The target is the flavoprotein dodecin.

Target sequence: MNTVSHVYKILEVVGSSTLSSDDAIRNAIATASVSVKNLNWYEVVEHRGHINDGEIGHFQVTVRIGFRLDDKE

Starting binder: SPPPLSLEEIKRRFAKVVEVQGLRERFEQISEEEFRQVLRRALELLDIPEDEVSEDNILSVLANMMGAFKQLILEKEAEQQ

Modelled complex:
């Protein structure tokens, strides 16, 4: 087995939720996990939300998700 | 630029995300009109025209649809009290 450093790729997803910013992030990660293997970390780029009548209507979170590329192929 | 995804394709992909979240039974119970409402709400939040949904943005569209879908579930449950 080689001790070569792994190569990672980043994808960017916007999630949303009426429940919480954490749930918005969960929605983004769950969606990415259907089609992308080896999701390793996430980084919040931006927290946003819409305000309705003085209350938060929904949360929007832009995340960058790092995933490891496989060495095969 | 990539071609737009059809409504049928968007629905097929969304069904997979719904399954990961454990909400398949709830999704099977919504009408076609309710599904279109979920998509419309997500697109409005992202400011994406329906005919511009493509491989470049589909992950964000689906993630926002999941948020909208969870809200629809809450609204339907509130109506039933």
């Amino acid at each position: 087995m080689n001790t070569v450093s792994h190569v990672y790729k980043i994808l960017e997803v916007v999630g949303s939720s009426t429940l919480s910013s954490d749930d918005a992030i969960r929605n983004a990660i769950a969606t990415a996990s259907v089609s992308v293997k080896n999701l390793n970390w996430y980084e919040v780029v931006e927290h946003r939300g819409h305000i309705n009548d003085g209350e938060i209507g929904h949360f929007q979170v832009t995340v960058r998700i790092g995933f490891r590329l496989d060495d095969k192929e | 630029s990539p071609p737009p995804l059809s409504l049928e394709e968007i629905k097929r992909r969304f069904a997979k995300v719904v399954e990961v979240q454990g909400l398949r039974e709830r999704f099977e119970q919504i009408s076609e009109e309710e599904f279109r409402q979920v998509l419309r709400r997500a697109l409005e939040l992202l400011d994406i025209p329906e005919d511009e949904v493509s491989e470049d943005n589909i992950l964000s569209v689906l993630a926002n649809m999941m948020g909208a879908f969870k809200q629809l579930i809450l609204e339907k449950e509130a109506e039933q009290q």

Every structure and outcome here is a prediction drawn from a modeled interface, not a measurement.

## Mutant 1: positions 16 and 60

The starting binder, our first parent, receives K to I at position 16 and S to I at position 60. K16, in helix 1, rests on target V34; S60, in helix 4, touches target V14 and hydrogen-bonds to its backbone. The mutant underperforms in silico and has no reliable pose. Isoleucine cannot make serine's side-chain hydrogen bond, a plausible cost, though either mutation could be responsible.

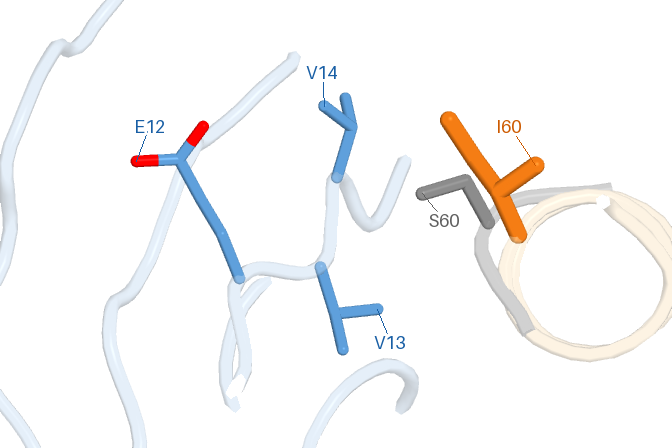
S to I at position 60 beside target E12, V13 and V14, with the old side chain gray, the new one orange and target residues blue. Only one of the repeated predictions is pictured each time, with dashes for its possible hydrogen bonds; the description keeps to bonds found in a majority of the models.

## Mutant 2: positions 70 and 74

Helix 4 takes K to H at position 70 and L to N at position 74. K70 forms a salt bridge with target D23 and a hydrogen bond with N27, while L74 grazes target L19. This pair underperforms the parent, and its placement is uncertain. Histidine, shorter and mostly uncharged, is probably a poor partner for the aspartate.

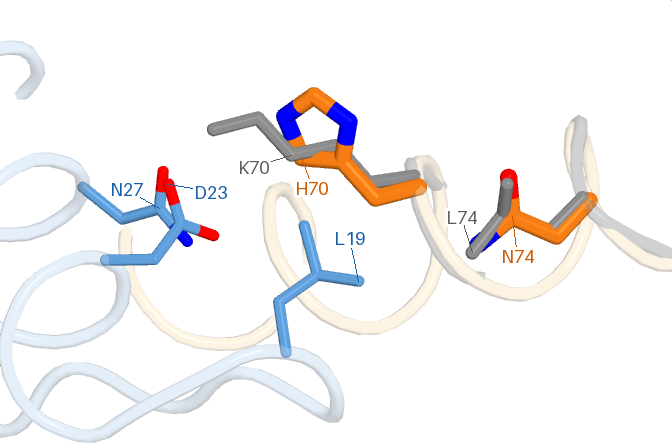
K to H at position 70 and L to N at position 74, overlaid on the parent's pose near target L19, D23 and N27.

## Mutant 3: positions 63 and 70

A to V at position 63 accompanies K to E at position 70. A63, in helix 4, lightly brushes target V13 through S16, N27, A28 and T31; K70 pairs with target D23. In silico the mutant underperforms, with no dependable pose. Valine may crowd a tight space, and glutamate would be expected to repel D23.

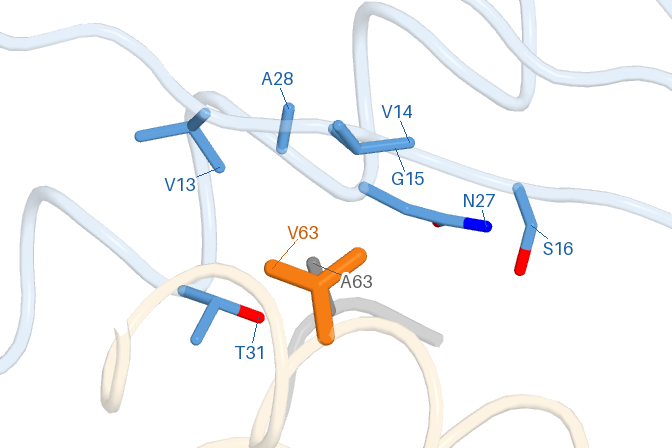
A to V at position 63 among target V13 through S16, N27, A28 and T31.

## Mutant 4: positions 16 and 45

Here the mutations are K to R at position 16 and L to N at position 45. K16 touches target V34; L45, in helix 3, lies against target H58 and makes a backbone hydrogen bond to Q60. The mutant roughly matches the parent, which stays. Both new residues preserve these contacts, and binder L74 settles onto target L19, suggesting some tolerance at both positions.

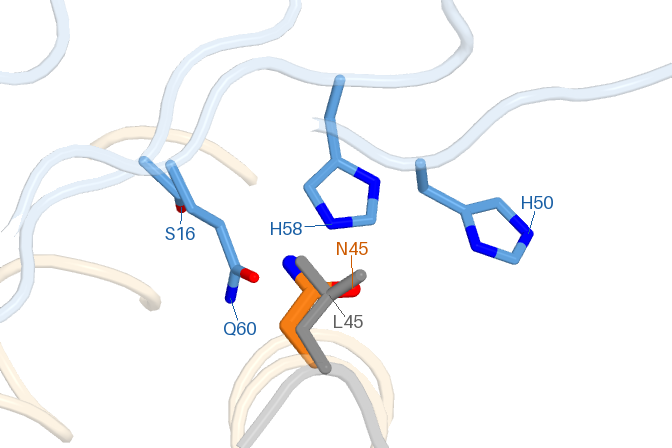
L to N at position 45 near target S16, H50, H58 and Q60.

## Mutant 5: positions 44 and 59

E to G at position 44 comes with L to A at position 59. E44, in helix 3, has no lasting target contact, whereas L59, in helix 4, covers target strand residues L11 and V13. The combination underperforms and cannot be placed confidently. Alanine likely gives up hydrophobic packing, and glycine may loosen helix 3.

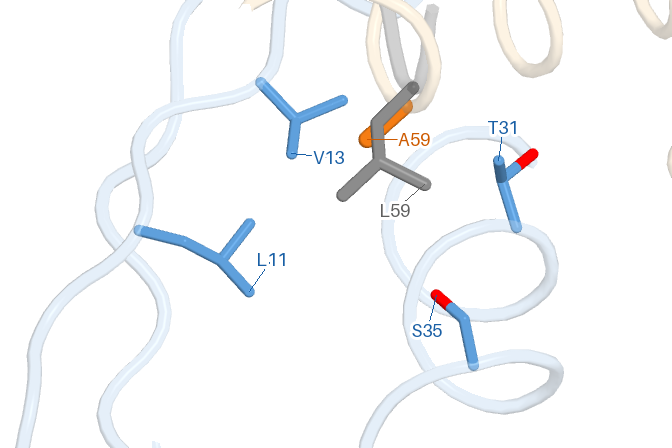
L to A at position 59 near target L11, V13, T31 and S35.

## Mutant 6: position 21

The only mutation is Q to L at position 21, where helix 1 meets target A30. It outperforms the parent in silico and is carried forward. L21 touches the same alanine, whose methyl group probably suits a nonpolar neighbor better than an amide.

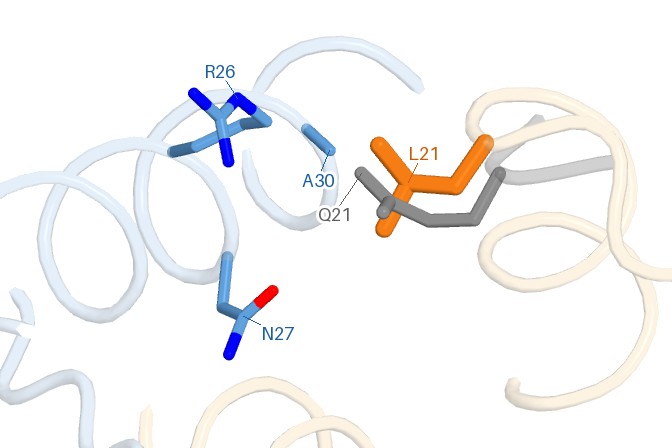
Q to L at position 21 beside target R26, N27 and A30.

## Mutant 7: positions 20 and 59

The new parent receives V to Y at position 20 and L to I at position 59, which currently contact target A30 and V13, respectively. Performance is about level, so neither is kept. Y20 additionally reaches target S33 and V34, I59 adds target T31 and A32, and binder L74 meets target L19. Broader contact evidently need not improve predicted binding.

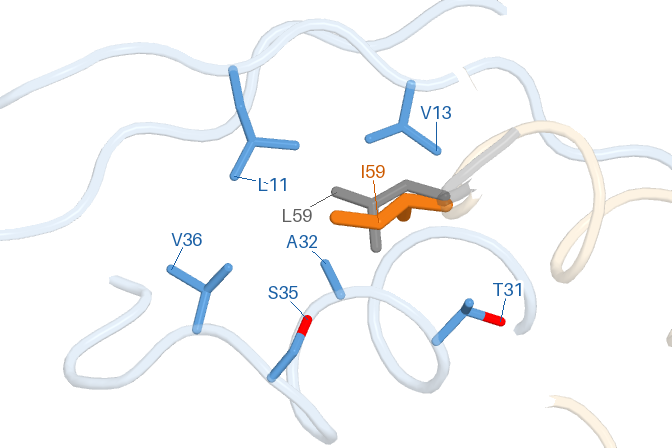
L to I at position 59 among target L11, V13, T31, A32, S35 and V36.

## Mutant 8: positions 20 and 66

V to A at position 20 is paired with M to N at position 66. V20 sits against target A30, and M66, in helix 4, against target N27. The mutant underperforms by a wide margin and yields no trustworthy pose. Both mutations remove nonpolar surface facing the target helix, and asparagine is a poor helix former; either effect could contribute.

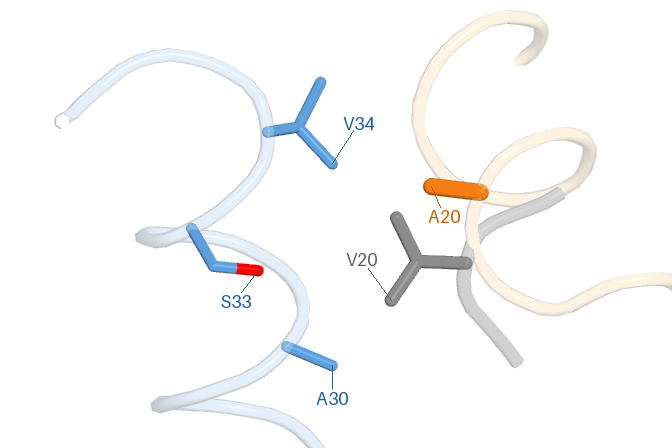
V to A at position 20 beside target A30, S33 and V34.

## Mutant 9: positions 63 and 71

This mutant carries A to K at position 63 and Q to R at position 71. A63 nestles against target A28 and T31; Q71, further along helix 4, touches and hydrogen-bonds to target loop residue T18. It underperforms severely in silico, leaving its pose unresolved. Lysine probably cannot fit alanine's small space, although arginine's effect is not separated.

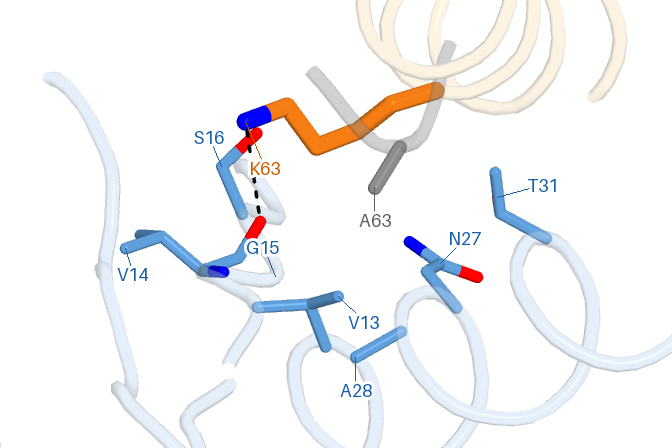
A to K at position 63 among target V13 through S16, N27, A28 and T31.

## Mutant 10: positions 66 and 71

M to A at position 66 and Q to A at position 71 shorten the side chains touching target N27 and T18, respectively. The mutant outperforms the parent and replaces it. Each alanine still touches the same partner, though the hydrogen bond to T18 is gone. That bond appears dispensable, and alanine may help by favoring the helix and having no flexible side chain to immobilize.

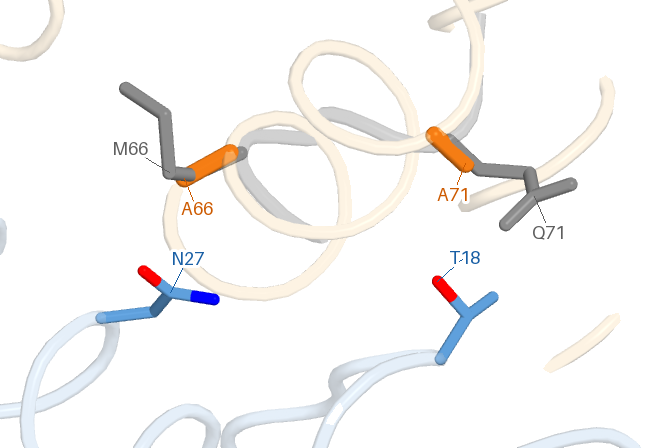
M to A at position 66 and Q to A at position 71, with target N27 and T18.

## Mutant 11: position 17

V to Q at position 17 alters a helix 1 residue lying on target T31 and V34. This mutation alone underperforms heavily, and no reliable pose emerges. The likely reason is that a longer, polar side chain suits this patch less well than compact, hydrophobic valine.

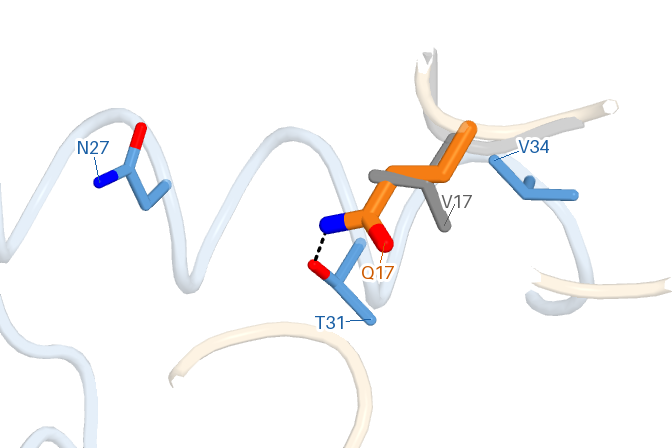
V to Q at position 17 near target N27, T31 and V34.

## Mutant 12: position 60

S to A at position 60 removes the hydroxyl that bonds to the backbone of target V14. The mutant underperforms in silico. A60 makes no persistent target contact, which suggests that serine is valuable for satisfying a polar backbone group on the target strand.

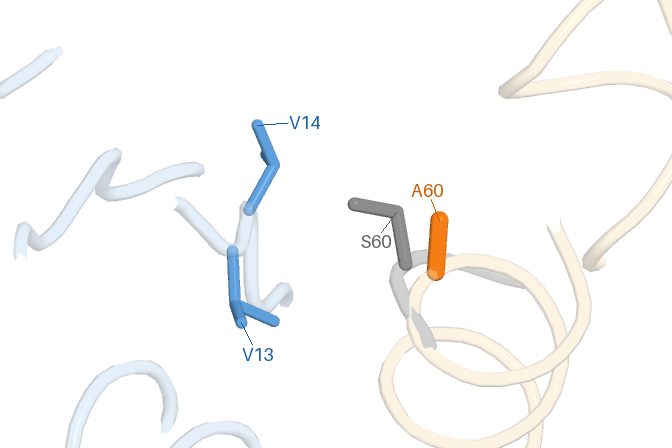
S to A at position 60 beside target V13 and V14.

## Mutant 13: positions 16 and 45

Next come K to Y at position 16 and L to Q at position 45, which contact target V34 and H58, respectively. Together they underperform the parent. Both contacts survive, and Q45 even adds a hydrogen bond to H58, so the contacts do not explain the decline.

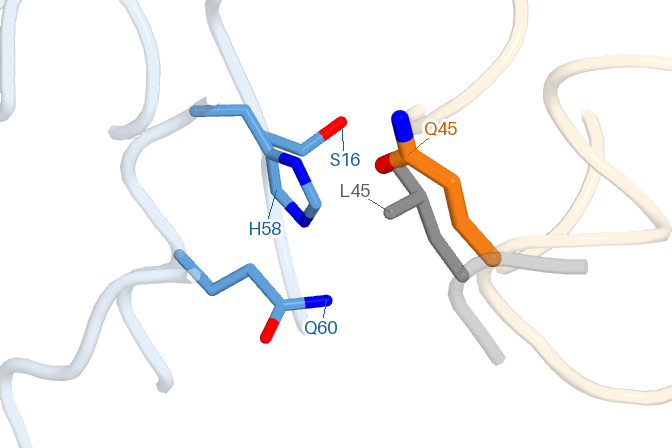
L to Q at position 45 near target S16, H58 and Q60.

## Mutant 14: positions 59 and 70

L to D at position 59 joins K to N at position 70. L59 rests on target V13, while K70 bonds to target D23 and N27. In silico, the pair greatly underperforms. D59 remains against V13, but N70 only skims its partners, losing the salt bridge and hydrogen bond. Those losses and a charge on a hydrophobic patch probably both hurt, despite a new contact between binder L45 and target H50.

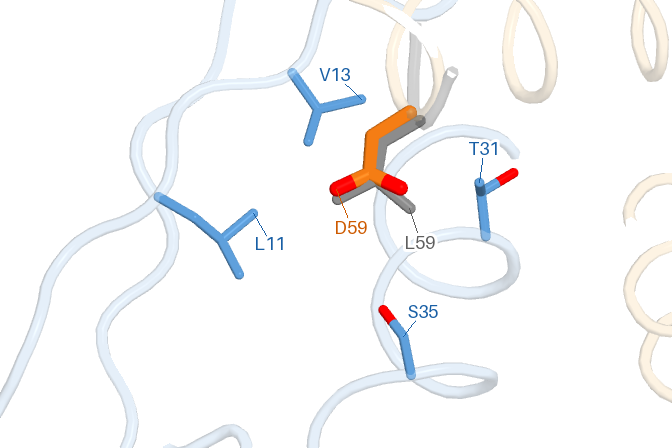
L to D at position 59 near target L11, V13, T31 and S35.

## Mutant 15: position 59

L to V at position 59 shortens the side chain on target V13 while keeping it hydrophobic. The result underperforms the parent. V59 retains V13 and adds target A32, so no lost partner accounts for this. Valine may fill the space less snugly or support the helix less well.

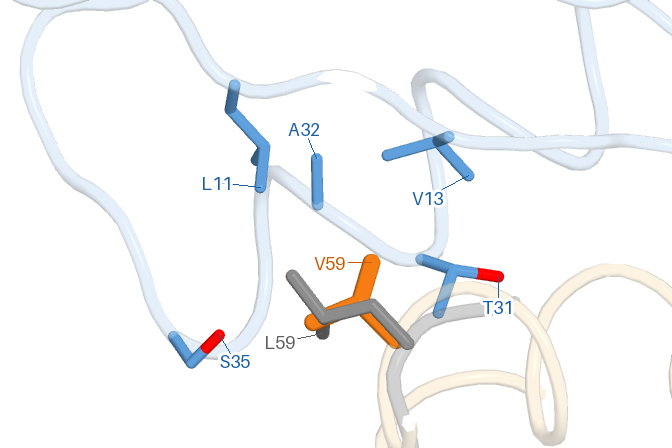
L to V at position 59 among target L11, V13, T31, A32 and S35.

## Mutant 16: positions 18 and 36

V to P at position 18, in helix 1, and R to Q at position 36, in helix 3, change residues with no stable target contact. This mutant outperforms in silico and becomes the parent. Neither new residue engages the target, but binder L45 regains its backbone hydrogen bond to target Q60, and binder S60 again packs against target V14. An indirect adjustment of the binder's shape is plausible, though which mutation matters is unknown.

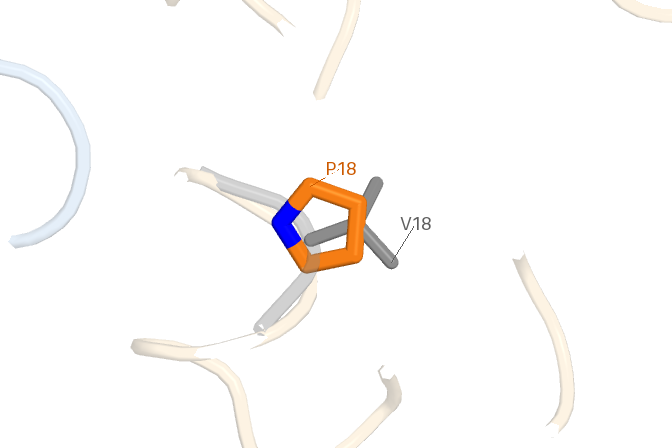
V to P at position 18, with no target residue near enough to draw.

## Mutant 17: positions 18 and 64

P to A at position 18 is combined with N to D at position 64. P18 makes no regular target contact; N64, in helix 4, hydrogen-bonds to target S16 and the V14 backbone. The mutant underperforms sharply. D64 keeps only the bond to S16, and binder L45 loses its bond to target Q60, while L46 and L59 lose their packing on target V14 and V13. Aspartate's charge may be poorly tolerated against the strand, but removing proline could also matter.

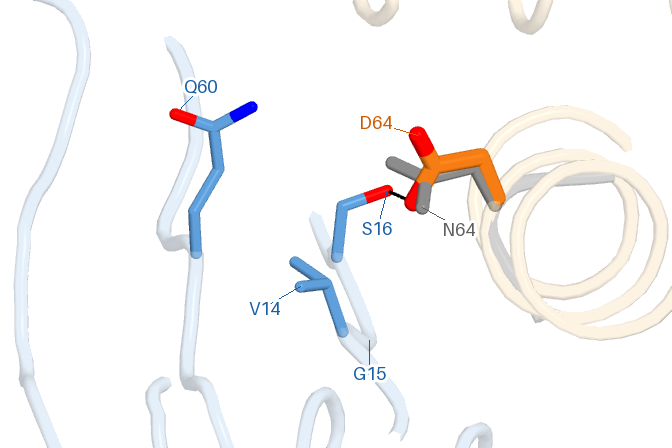
N to D at position 64 near target V14, G15, S16 and Q60.

## Mutant 18: positions 45 and 64

The parent now takes L to I at position 45 and N to V at position 64. L45 contacts target H58 and Q60, and N64 bonds to target V14 and S16. The pair outperforms in silico, and both mutations are kept. I45 and V64 pack against those same partners without the earlier hydrogen bonds, and binder R41 gains one to target H58. Nonpolar packing may repay the lost bonds because it avoids stripping water from an amide.

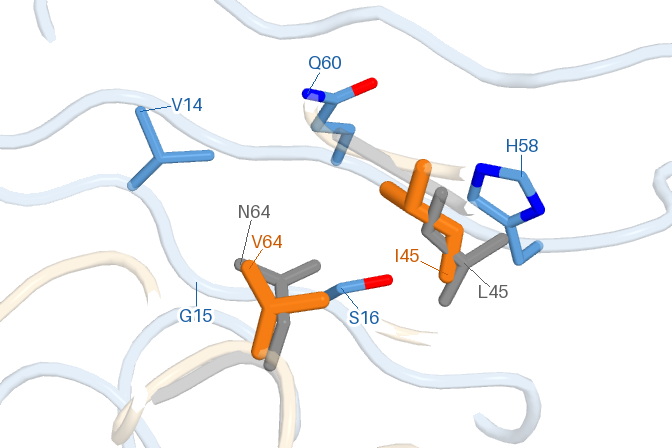
L to I at position 45 and N to V at position 64, with target V14, G15, S16, H58 and Q60.

## Mutant 19: positions 59 and 63

L to Y at position 59 arrives with A to D at position 63. L59 now spans target L11, V13, T31 and A32, and A63 touches target T31. The mutant underperforms the parent by far, with no convincing pose. A bulky ring and a buried charge could each disrupt this closely packed region.

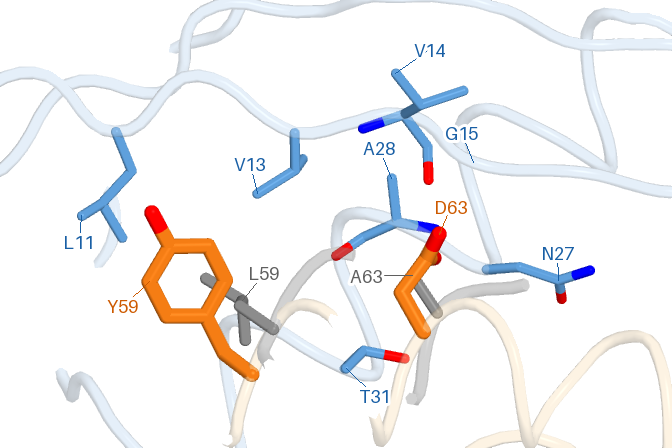
L to Y at position 59 and A to D at position 63, among target L11, V13, V14, G15, N27, A28 and T31.

## What the predictions favor

The best design is mutant 18, which far outperforms the starting binder in silico and has a confidently modeled interface. It differs from the start by P18, L21, Q36, I45, V64, A66 and A71.

Final binder: SPPPLSLEEIKRRFAKVPEVLGLRERFEQISEEEFQQVLRRALEILDIPEDEVSEDNILSVLAVMAGAFKALILEKEAEQQ

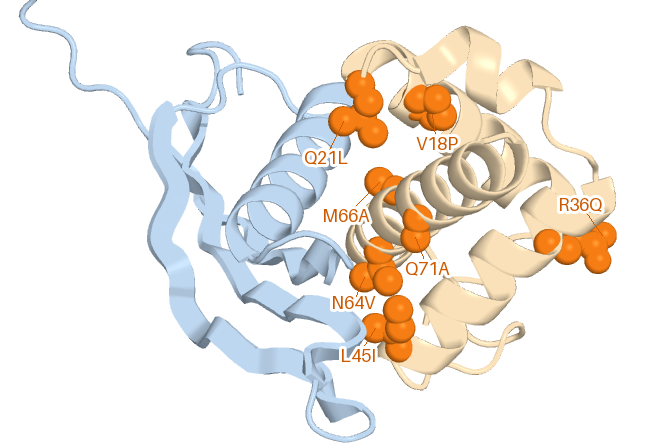
The final complex, with the target pale blue, the binder pale orange and side chains that differ from the start as orange spheres.

The predictions favor compact nonpolar side chains with selected polar anchors. Binder helix 4 carries much of the interface: L59 bridges the target's strand and helix, small A63 sits against target T31, and V64 covers target V14 and S16. Its anchors are S60, bonded to the target V14 backbone, and K70, paired with target D23 and N27. Alanine suffices at positions 66 and 71.

In helix 1, hydrophobic V17, V20 and L21 suit the target surface of A30, T31 and V34. From helix 3, I45 lies on target H58 and Q60, L46 on target V14, and R41 bonds to target H58.

Single mutations argue against glutamine at binder position 17, valine at 59 and losing the hydroxyl at 60. Paired mutations, with less certainty, argue against enlarging A63, placing aspartate at 59 or 64, putting alanine or tyrosine at 59, shrinking V20 and removing the positive charge at 70.